Student: The target is a thioredoxin family protein from Chloroflexota: MEVKLILAERCGHHDEARSLIQEAFGDVGITDVEVQEKVVRTEEDALEAKCLGSPTIRVDGFDVEYQEREPDETSAGCRYFNTPAGWKPLPEKGMLVRALQRAKERAAAQ

The starting nanobody, numbered sequentially, is: QVQLQESGGGLVQAGGSLRLSCAASGNTLRRLSIGWYRQAPGKEREFVAAITVFGDITYADSVKGRFTISRDNAKNTVYLQMNSLKPEDTAVYYCASRTLEYWGQGTQVTVSS

Folding the sequences together gives this model.
């Protein structure tokens, strides 16, 4: 399992995103995965990194929100996530937990 | 650069309906997630509804069951169908891109009792 955190230099919530991933690891029982971080500054960097805005969290290359559906565009800007309370600058932990559980299930099936 | 423009606001009696439109410049909507926000005088701007590039929809609890968001990429437009309108729905309604970089100018909705 590979977990990548892509952050934009000009956006906040970096430490909160890191903490959220560690909480989700705790909830799923993941102990031996190191989060690979990438910081992007330009739109060109974001394109190369497949950043959808900051933060972008990918589990085995799949975005935690869109999963196998990949948007055409990227962004070095600040990302908001759909929640029942509106667009928020961090995803709900449940989104991460579901993505991590799917990755565990994929690994067990192979 | 993306430009967004709202239309369809107006005065309506309680219980009535309005349909708002959010038009994107050029042929850009297919790449955008669009949300509706509203702001009444003296209040903070609040979330109403959103639709992603893939058609995933989220509503604020206060409008769920009464409002319907949809997108028509061929017409380059996102719609907000507002039914069973209440005086509490009175506000300026804004559409915005998901990055909150692009906002429309706003359209006034006034619901009289």
């Amino acid at each position: 399992m590979e977990v990548k955190l892509i952050l934009a230099e000009r956006c906040g919530h970096h430490d909160e995103a890191r903490s959220l991933i560690q909480e989700a690891f705790g909830d799923v029982g993941i102990t031996d995965v190191e989060v690979q971080e990438k910081v992007v500054r330009t739109e060109e960097d974001a394109l190369e990194a497949k950043c959808l805005g900051s933060p972008t969290i990918r589990v085995d290359g799949f975005d935690v929100e869109y999963q196998e559906r990949e948007p055409d565009e990227t962004s070095a800007g600040c990302r908001y996530f759909n929640t029942p309370a509106g667009w928020k600058p961090l995803p709900e932990k449940g989104m991460l937990v579901r993505a991590l559980q799917r990755a565990k299930e994929r690994a067990a099936a192979q | 650069q993306v430009q967004l423009q709202e239309s369809g606001g107006g005065l309506v009696q309680a219980g009535g309906s309005l349909r708002l439109s959010c038009a994107a410049s050029g042929n850009t909507l297919r790449r955008l997630s669009i949300g509706w926000y509203r702001q009444a005088p003296g209040k903070e701007r609040e979330f109403v509804a959103a639709i992603t590039v893939f058609g995933d929809i989220t509503y604020a609890d206060s409008v769920k069951g009464r409002f319907t968001i949809s997108r028509d990429n061929a017409k380059n437009t996102v719609y907000l169908q507002m039914n069973s309108l209440k005086p509490e729905d009175t506000a300026v309604y804004y559409c915005a891109s998901r990055t909150l970089e692009y906002w429309g100018q706003g359209t006034q909705v006034t619901v009289s009792s």

Tutor: All structures and outcomes here are a model's predictions, not laboratory measurements.

Student: Does R31K leave binding unchanged?

Tutor: Yes, predicted binding is about the same. R31 in the binder's CDR1 forms a salt bridge with target E73. Lysine keeps both the positive charge and the bridge, so either side chain seems to serve. The starting design remains the running best.

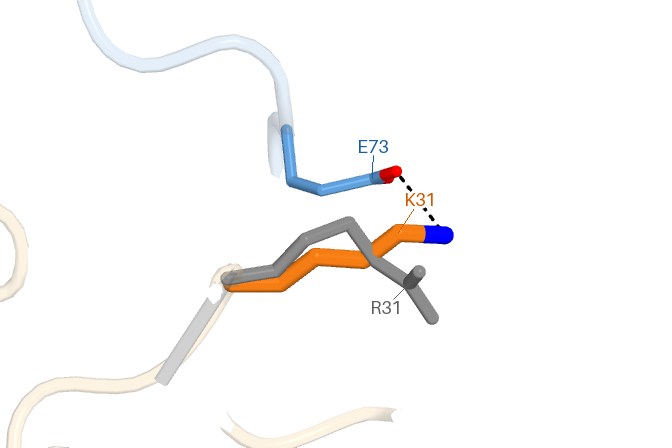
R31K near target E73, with the old side chain gray, the new one orange and target residues blue. The close-ups each come from a single predicted structure, whose polar contacts are dashed; a bond that most other predictions lack is treated as absent in the text.

Student: Does S97T make this binder stickier to the target?

Tutor: No, it is modelled as about equally sticky. This CDR3 position only grazes target W87, with or without threonine's extra methyl group. We keep serine.

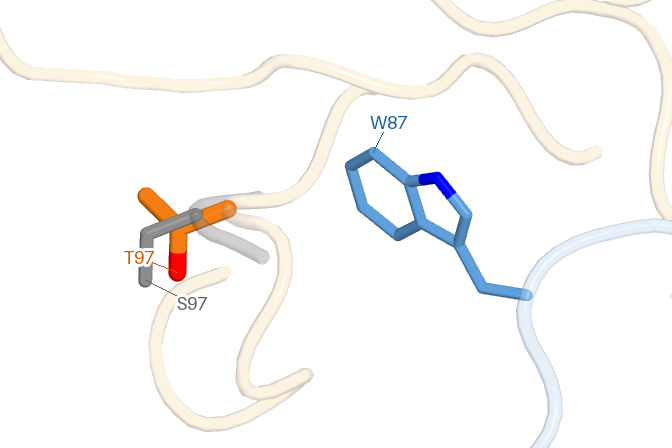
S97T near target W87.

Student: Would T58Y+A96G disrupt binding?

Tutor: No, predicted binding looks undisturbed. In CDR2, the larger tyrosine rests on target N82, which threonine only brushed, while CDR3 position 96 still just skims target W87. Binder R98 gains packing against target Y80, but binder L100 loses it against Y80 and W87. These shifts may cancel, and neither mutation is kept.

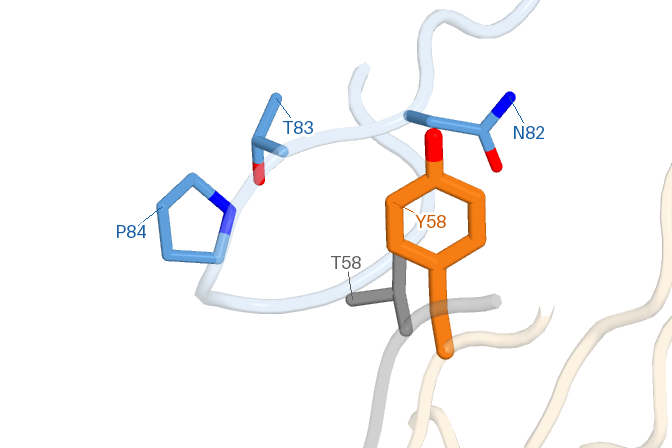
T58Y near target N82, T83 and P84.

Student: Does G35A leave binding unchanged?

Tutor: Yes, essentially, in the prediction. CDR1 glycine lightly touches target W87, and alanine has no steady partner. Elsewhere contacts are traded: binder T99 settles against target G77 and C78, for example, while binder R31 loses its salt bridge. The running best stands.

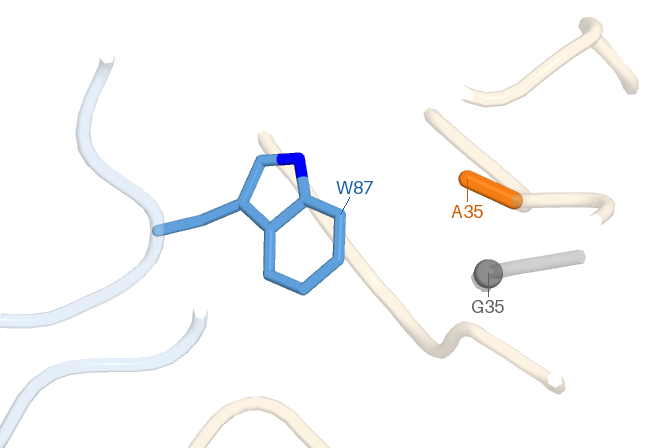
G35A near target W87.

Student: Does A50L+S97R make the binder stickier?

Tutor: Yes, it is predicted to be stickier. Leucine in CDR2 lies against target W87, as alanine did. Where serine made little contact, arginine reaches target E73 for a salt bridge and hydrogen-bonds to the backbone of target T74. The pose shifts, with binder L32 meeting E73, binder T99 bonding to target S75, and binder R31 giving up its bridge. Arginine's reach and charge plausibly help, but the mutations are not separated. This variant becomes the running best.

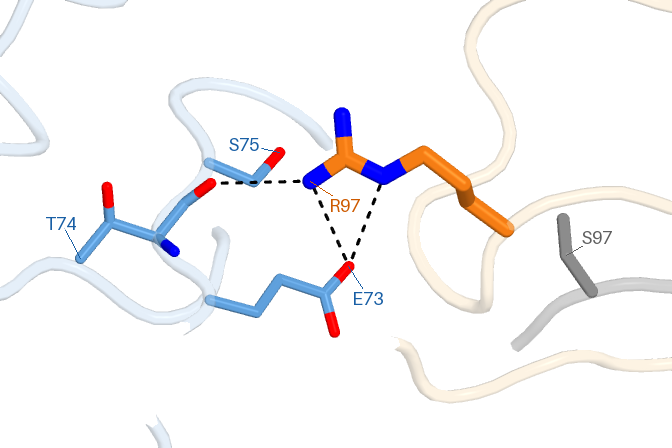
S97R near target E73, T74 and S75.

Student: Would L32K disrupt binding?

Tutor: Yes, predicted binding weakens. Both side chains lie against target E73 from CDR1, and lysine forms no salt bridge despite its charge. The contacts don't explain the drop. Leucine stays.

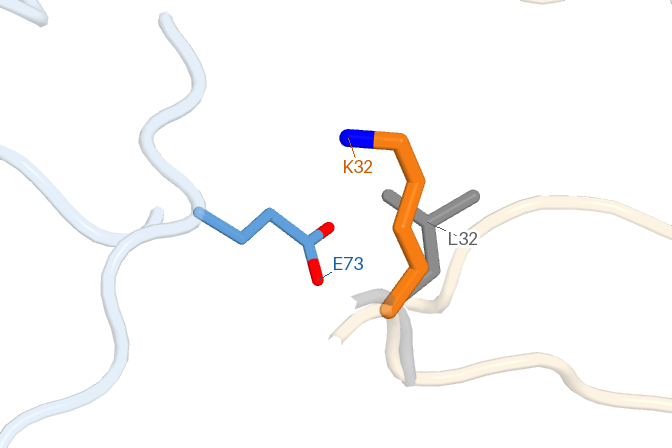
L32K near target E73.

Student: Does T99P leave binding unchanged?

Tutor: No, predicted binding falls sharply, and the model cannot place the binder reliably. T99 in CDR3 hydrogen-bonds to target S75 and nestles against S75, G77 and C78. Proline has neither a hydroxyl nor a backbone NH, and it restricts the loop's shape, any of which could matter. It is dropped.

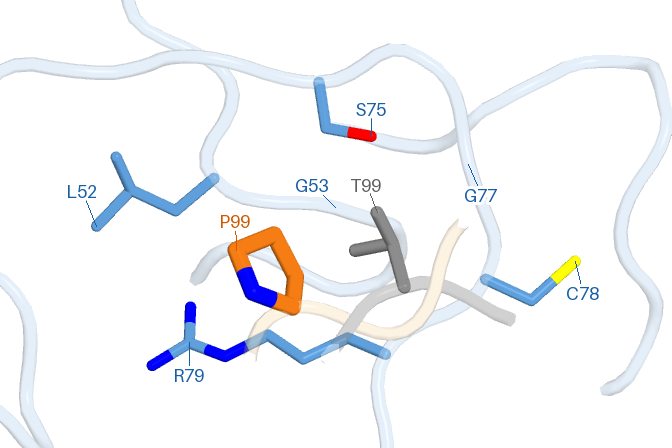
T99P near target S75, G77 and C78.

Student: Does D56Y+R98M make the binder stickier?

Tutor: No, it is expected to be far less sticky, with no trustworthy pose. D56 in CDR2 pairs with target R69. R98 in CDR3 pairs with target E65 and hydrogen-bonds to target Y66 and the Y80 backbone. Two neutral replacements remove both salt bridges, a likely cause, though we cannot divide the blame. Neither is kept.

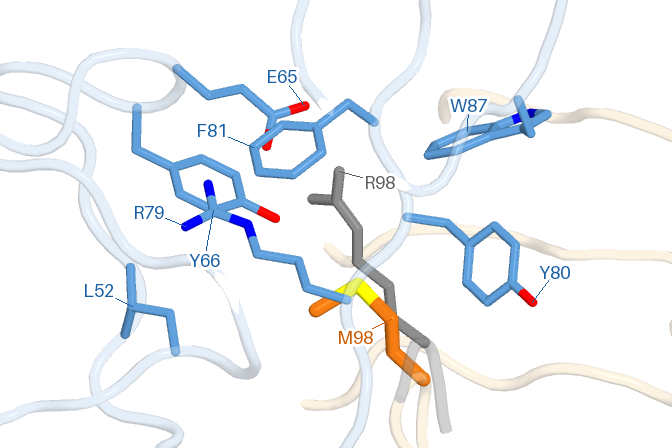
R98M near target E65, Y66, R79 and Y80.

Student: Would T99N disrupt binding?

Tutor: No, it enhances predicted binding. Threonine sat against target S75, G77 and C78. Asparagine hydrogen-bonds to the backbone of target L52 and rests on target G53 and R79, while its own backbone bonds to S75. Its amide, reaching farther than threonine's hydroxyl, seems well suited to this exposed backbone. Binder T58 also gains contact with target W87, though binder L100 leaves target Y80. This is the new running best.

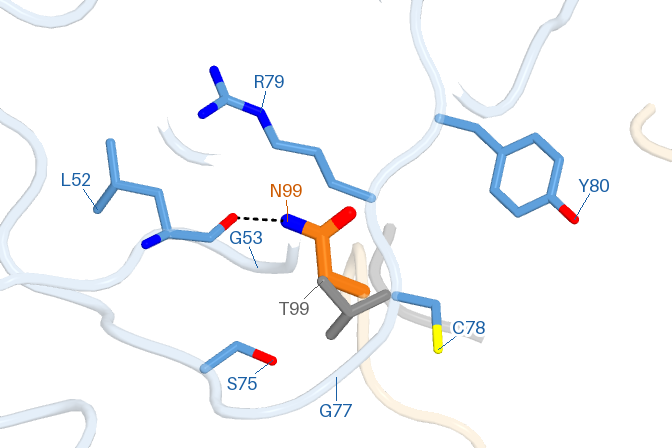
T99N near target L52, G53, S75 and R79.

Student: Does F54K+R98K leave binding unchanged?

Tutor: No, computed binding drops steeply, and no dependable pose emerges. F54 in CDR2 lays its ring against target Y66, R69, E70 and P71. Lysine lacks that flat surface and would put a positive charge near R69. At binder position 98 it preserves the charge but offers fewer hydrogen-bonding options than arginine. Either change could be responsible, and both are discarded.

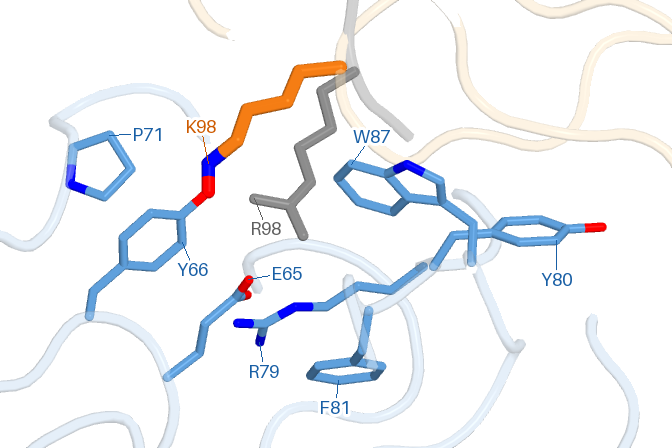
R98K near target E65, Y66, R79 and Y80.

Student: Does L50Q+R98I make the binder stickier?

Tutor: No, the model predicts it to be much less sticky and finds no convincing pose. Glutamine makes the contact with target W87 more polar, and isoleucine cannot reproduce arginine's salt bridge or side-chain hydrogen bonds. Every variant replacing binder R98 so far fares badly, which suggests it matters, but each carries another mutation. The running best stands.

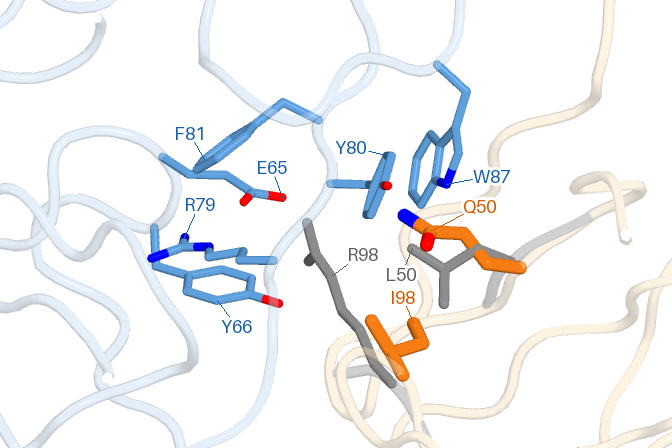
L50Q+R98I laid onto the earlier pose, near target E65, Y66, Y80 and W87.

Student: Would E101N disrupt binding?

Tutor: Yes, severely in the prediction, leaving the pose uncertain. E101 in CDR3 only brushes target C78, so its direct contacts don't account for this. Its negative charge might support the loop's shape, but that is a guess. Glutamate stays.

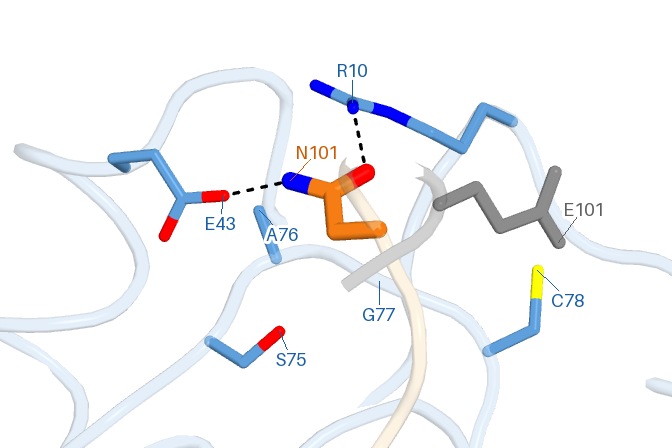
E101N near target R10, S75 and C78.

Student: Does S33D+V53F leave binding unchanged?

Tutor: No, predicted binding goes far down, without a reliable pose. The backbone of S33 in CDR1 hydrogen-bonds to target E73, so aspartate would bring like charges together. V53 in CDR2 grazes target P71, and phenylalanine may be too bulky there. The effects cannot be separated, and neither mutation is kept.

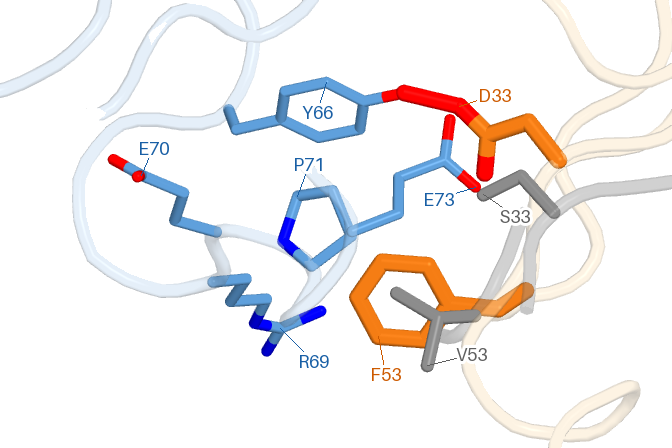
S33D+V53F near target Y66, P71 and E73.

Student: Does L50G+L100F make the binder stickier?

Tutor: No, it is modelled as less sticky. Glycine gives up most of leucine's contact with target W87, while phenylalanine in CDR3, like the leucine before it, only skims the region around target E43 and S75. Binder Y37, F47 and T58 gain contacts, but CDR1 loses its hold on target D72 and E73. The losses may outweigh the gains. We keep the running best.

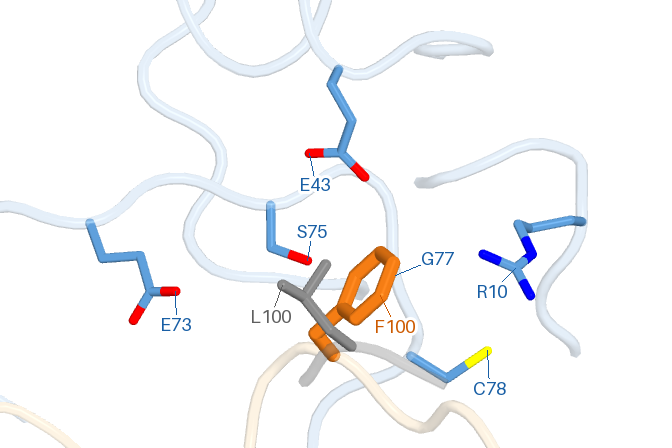
L100F near target E43, S75, G77 and C78.

Student: Would L32N+S33R disrupt binding?

Tutor: Yes, predicted binding is badly disrupted, and the binder has no clear placement. Both CDR1 residues meet target E73, L32 by packing and S33 through its backbone. Arginine looks attractive beside a glutamate, but it may crowd this spot, while asparagine removes a hydrophobic side chain. Either could contribute, and both are dropped.

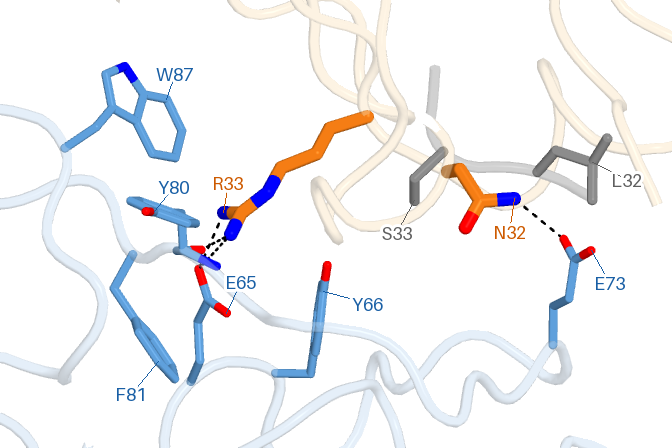
L32N+S33R near target Y66, E73 and W87.

Student: Does G55D leave binding unchanged?

Tutor: No, predicted binding goes down. Neither residue has a steady target partner, so contacts offer no explanation. Glycine may allow a CDR2 turn that aspartate suits less well. Glycine stays.

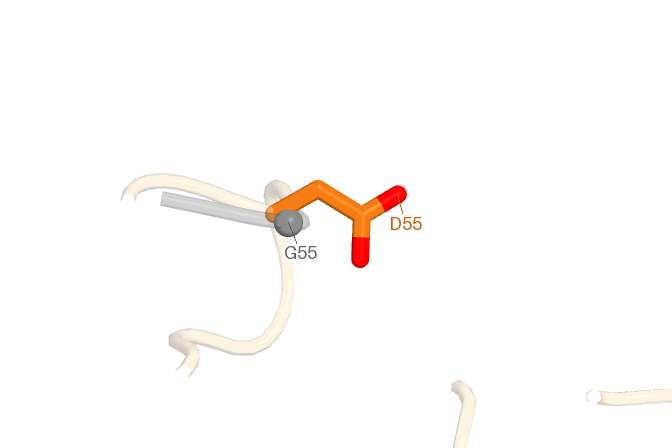
G55D, with no target residue close enough to be drawn.

Student: Does L50A+L100R make the binder stickier?

Tutor: Yes, it is predicted to be far stickier, and the pose shifts. Binder position 50 returns to alanine and rests on target N82 instead of W87. Binder framework residue Y37 now lies against W87 and hydrogen-bonds to its backbone, while binder F47 moves from W87 to target P84. Binder L32 and S33 let go of target E73. R100 has no steady target contact, where leucine had only faint ones. The smaller alanine may make room for the new fit, or arginine may act indirectly, but neither is tested alone. This variant becomes the running best.

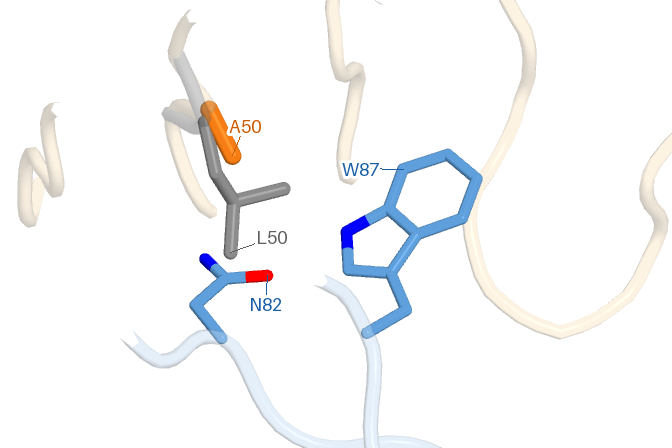
L50A near target N82 and W87, with the old binder laid onto the new pose.

Student: Which design is best overall?

Tutor: That one, carrying S97R+T99N+L100R relative to the start. Its predicted binding is far better, and its modelled interface is confident. Its sequence is: QVQLQESGGGLVQAGGSLRLSCAASGNTLRRLSIGWYRQAPGKEREFVAAITVFGDITYADSVKGRFTISRDNAKNTVYLQMNSLKPEDTAVYYCARRNREYWGQGTQVTVSS

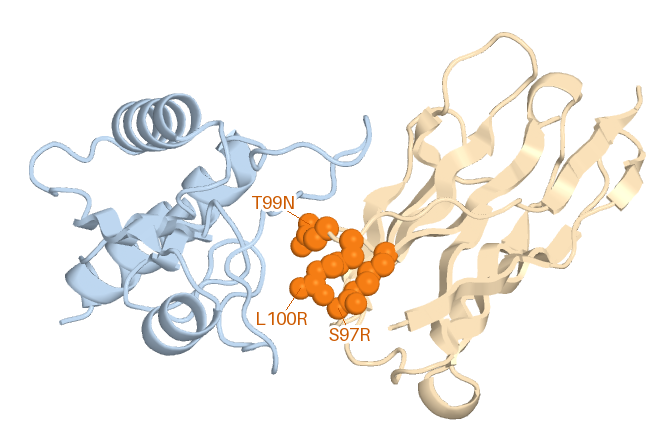
The final complex, with the target pale blue, the binder pale orange and side chains that differ from the start as orange spheres.

Student: What does this target want from a binder?

Tutor: The predictions favor a binder that covers two loop stretches, target E65 to P71 and R79 to W87. Target W87 is surrounded by binder Y37, A96, R98, E101 and W103, and aromatic F47 covers target P84 to G86. Binder T58 and a small alanine at 50 meet target N82.

On the other stretch, they favor an aromatic ring at binder 54 against target Y66 to P71, and an acid at 56 facing target R69. Arginine at binder 98 links the stretches, pairing with target E65 and hydrogen-bonding to Y66, N82 and the Y80 backbone, despite the like charge of target R79 nearby. The support for these three positions comes from contacts and paired mutations.

The clearest isolated gain is asparagine at binder 99, whose amide suits exposed target backbone and which ends up bonded to that of Y80. Arginines at 97 and 100 arrive with improvements, but neither is a main contact in the final pose, so their roles remain uncertain.

The predictions argue against proline at binder 99, lysine at 32, and paired changes that replace R98 or put a charge at 33. They also favor keeping binder G55 and E101, whose replacement hurts even when they make little or no contact with the target.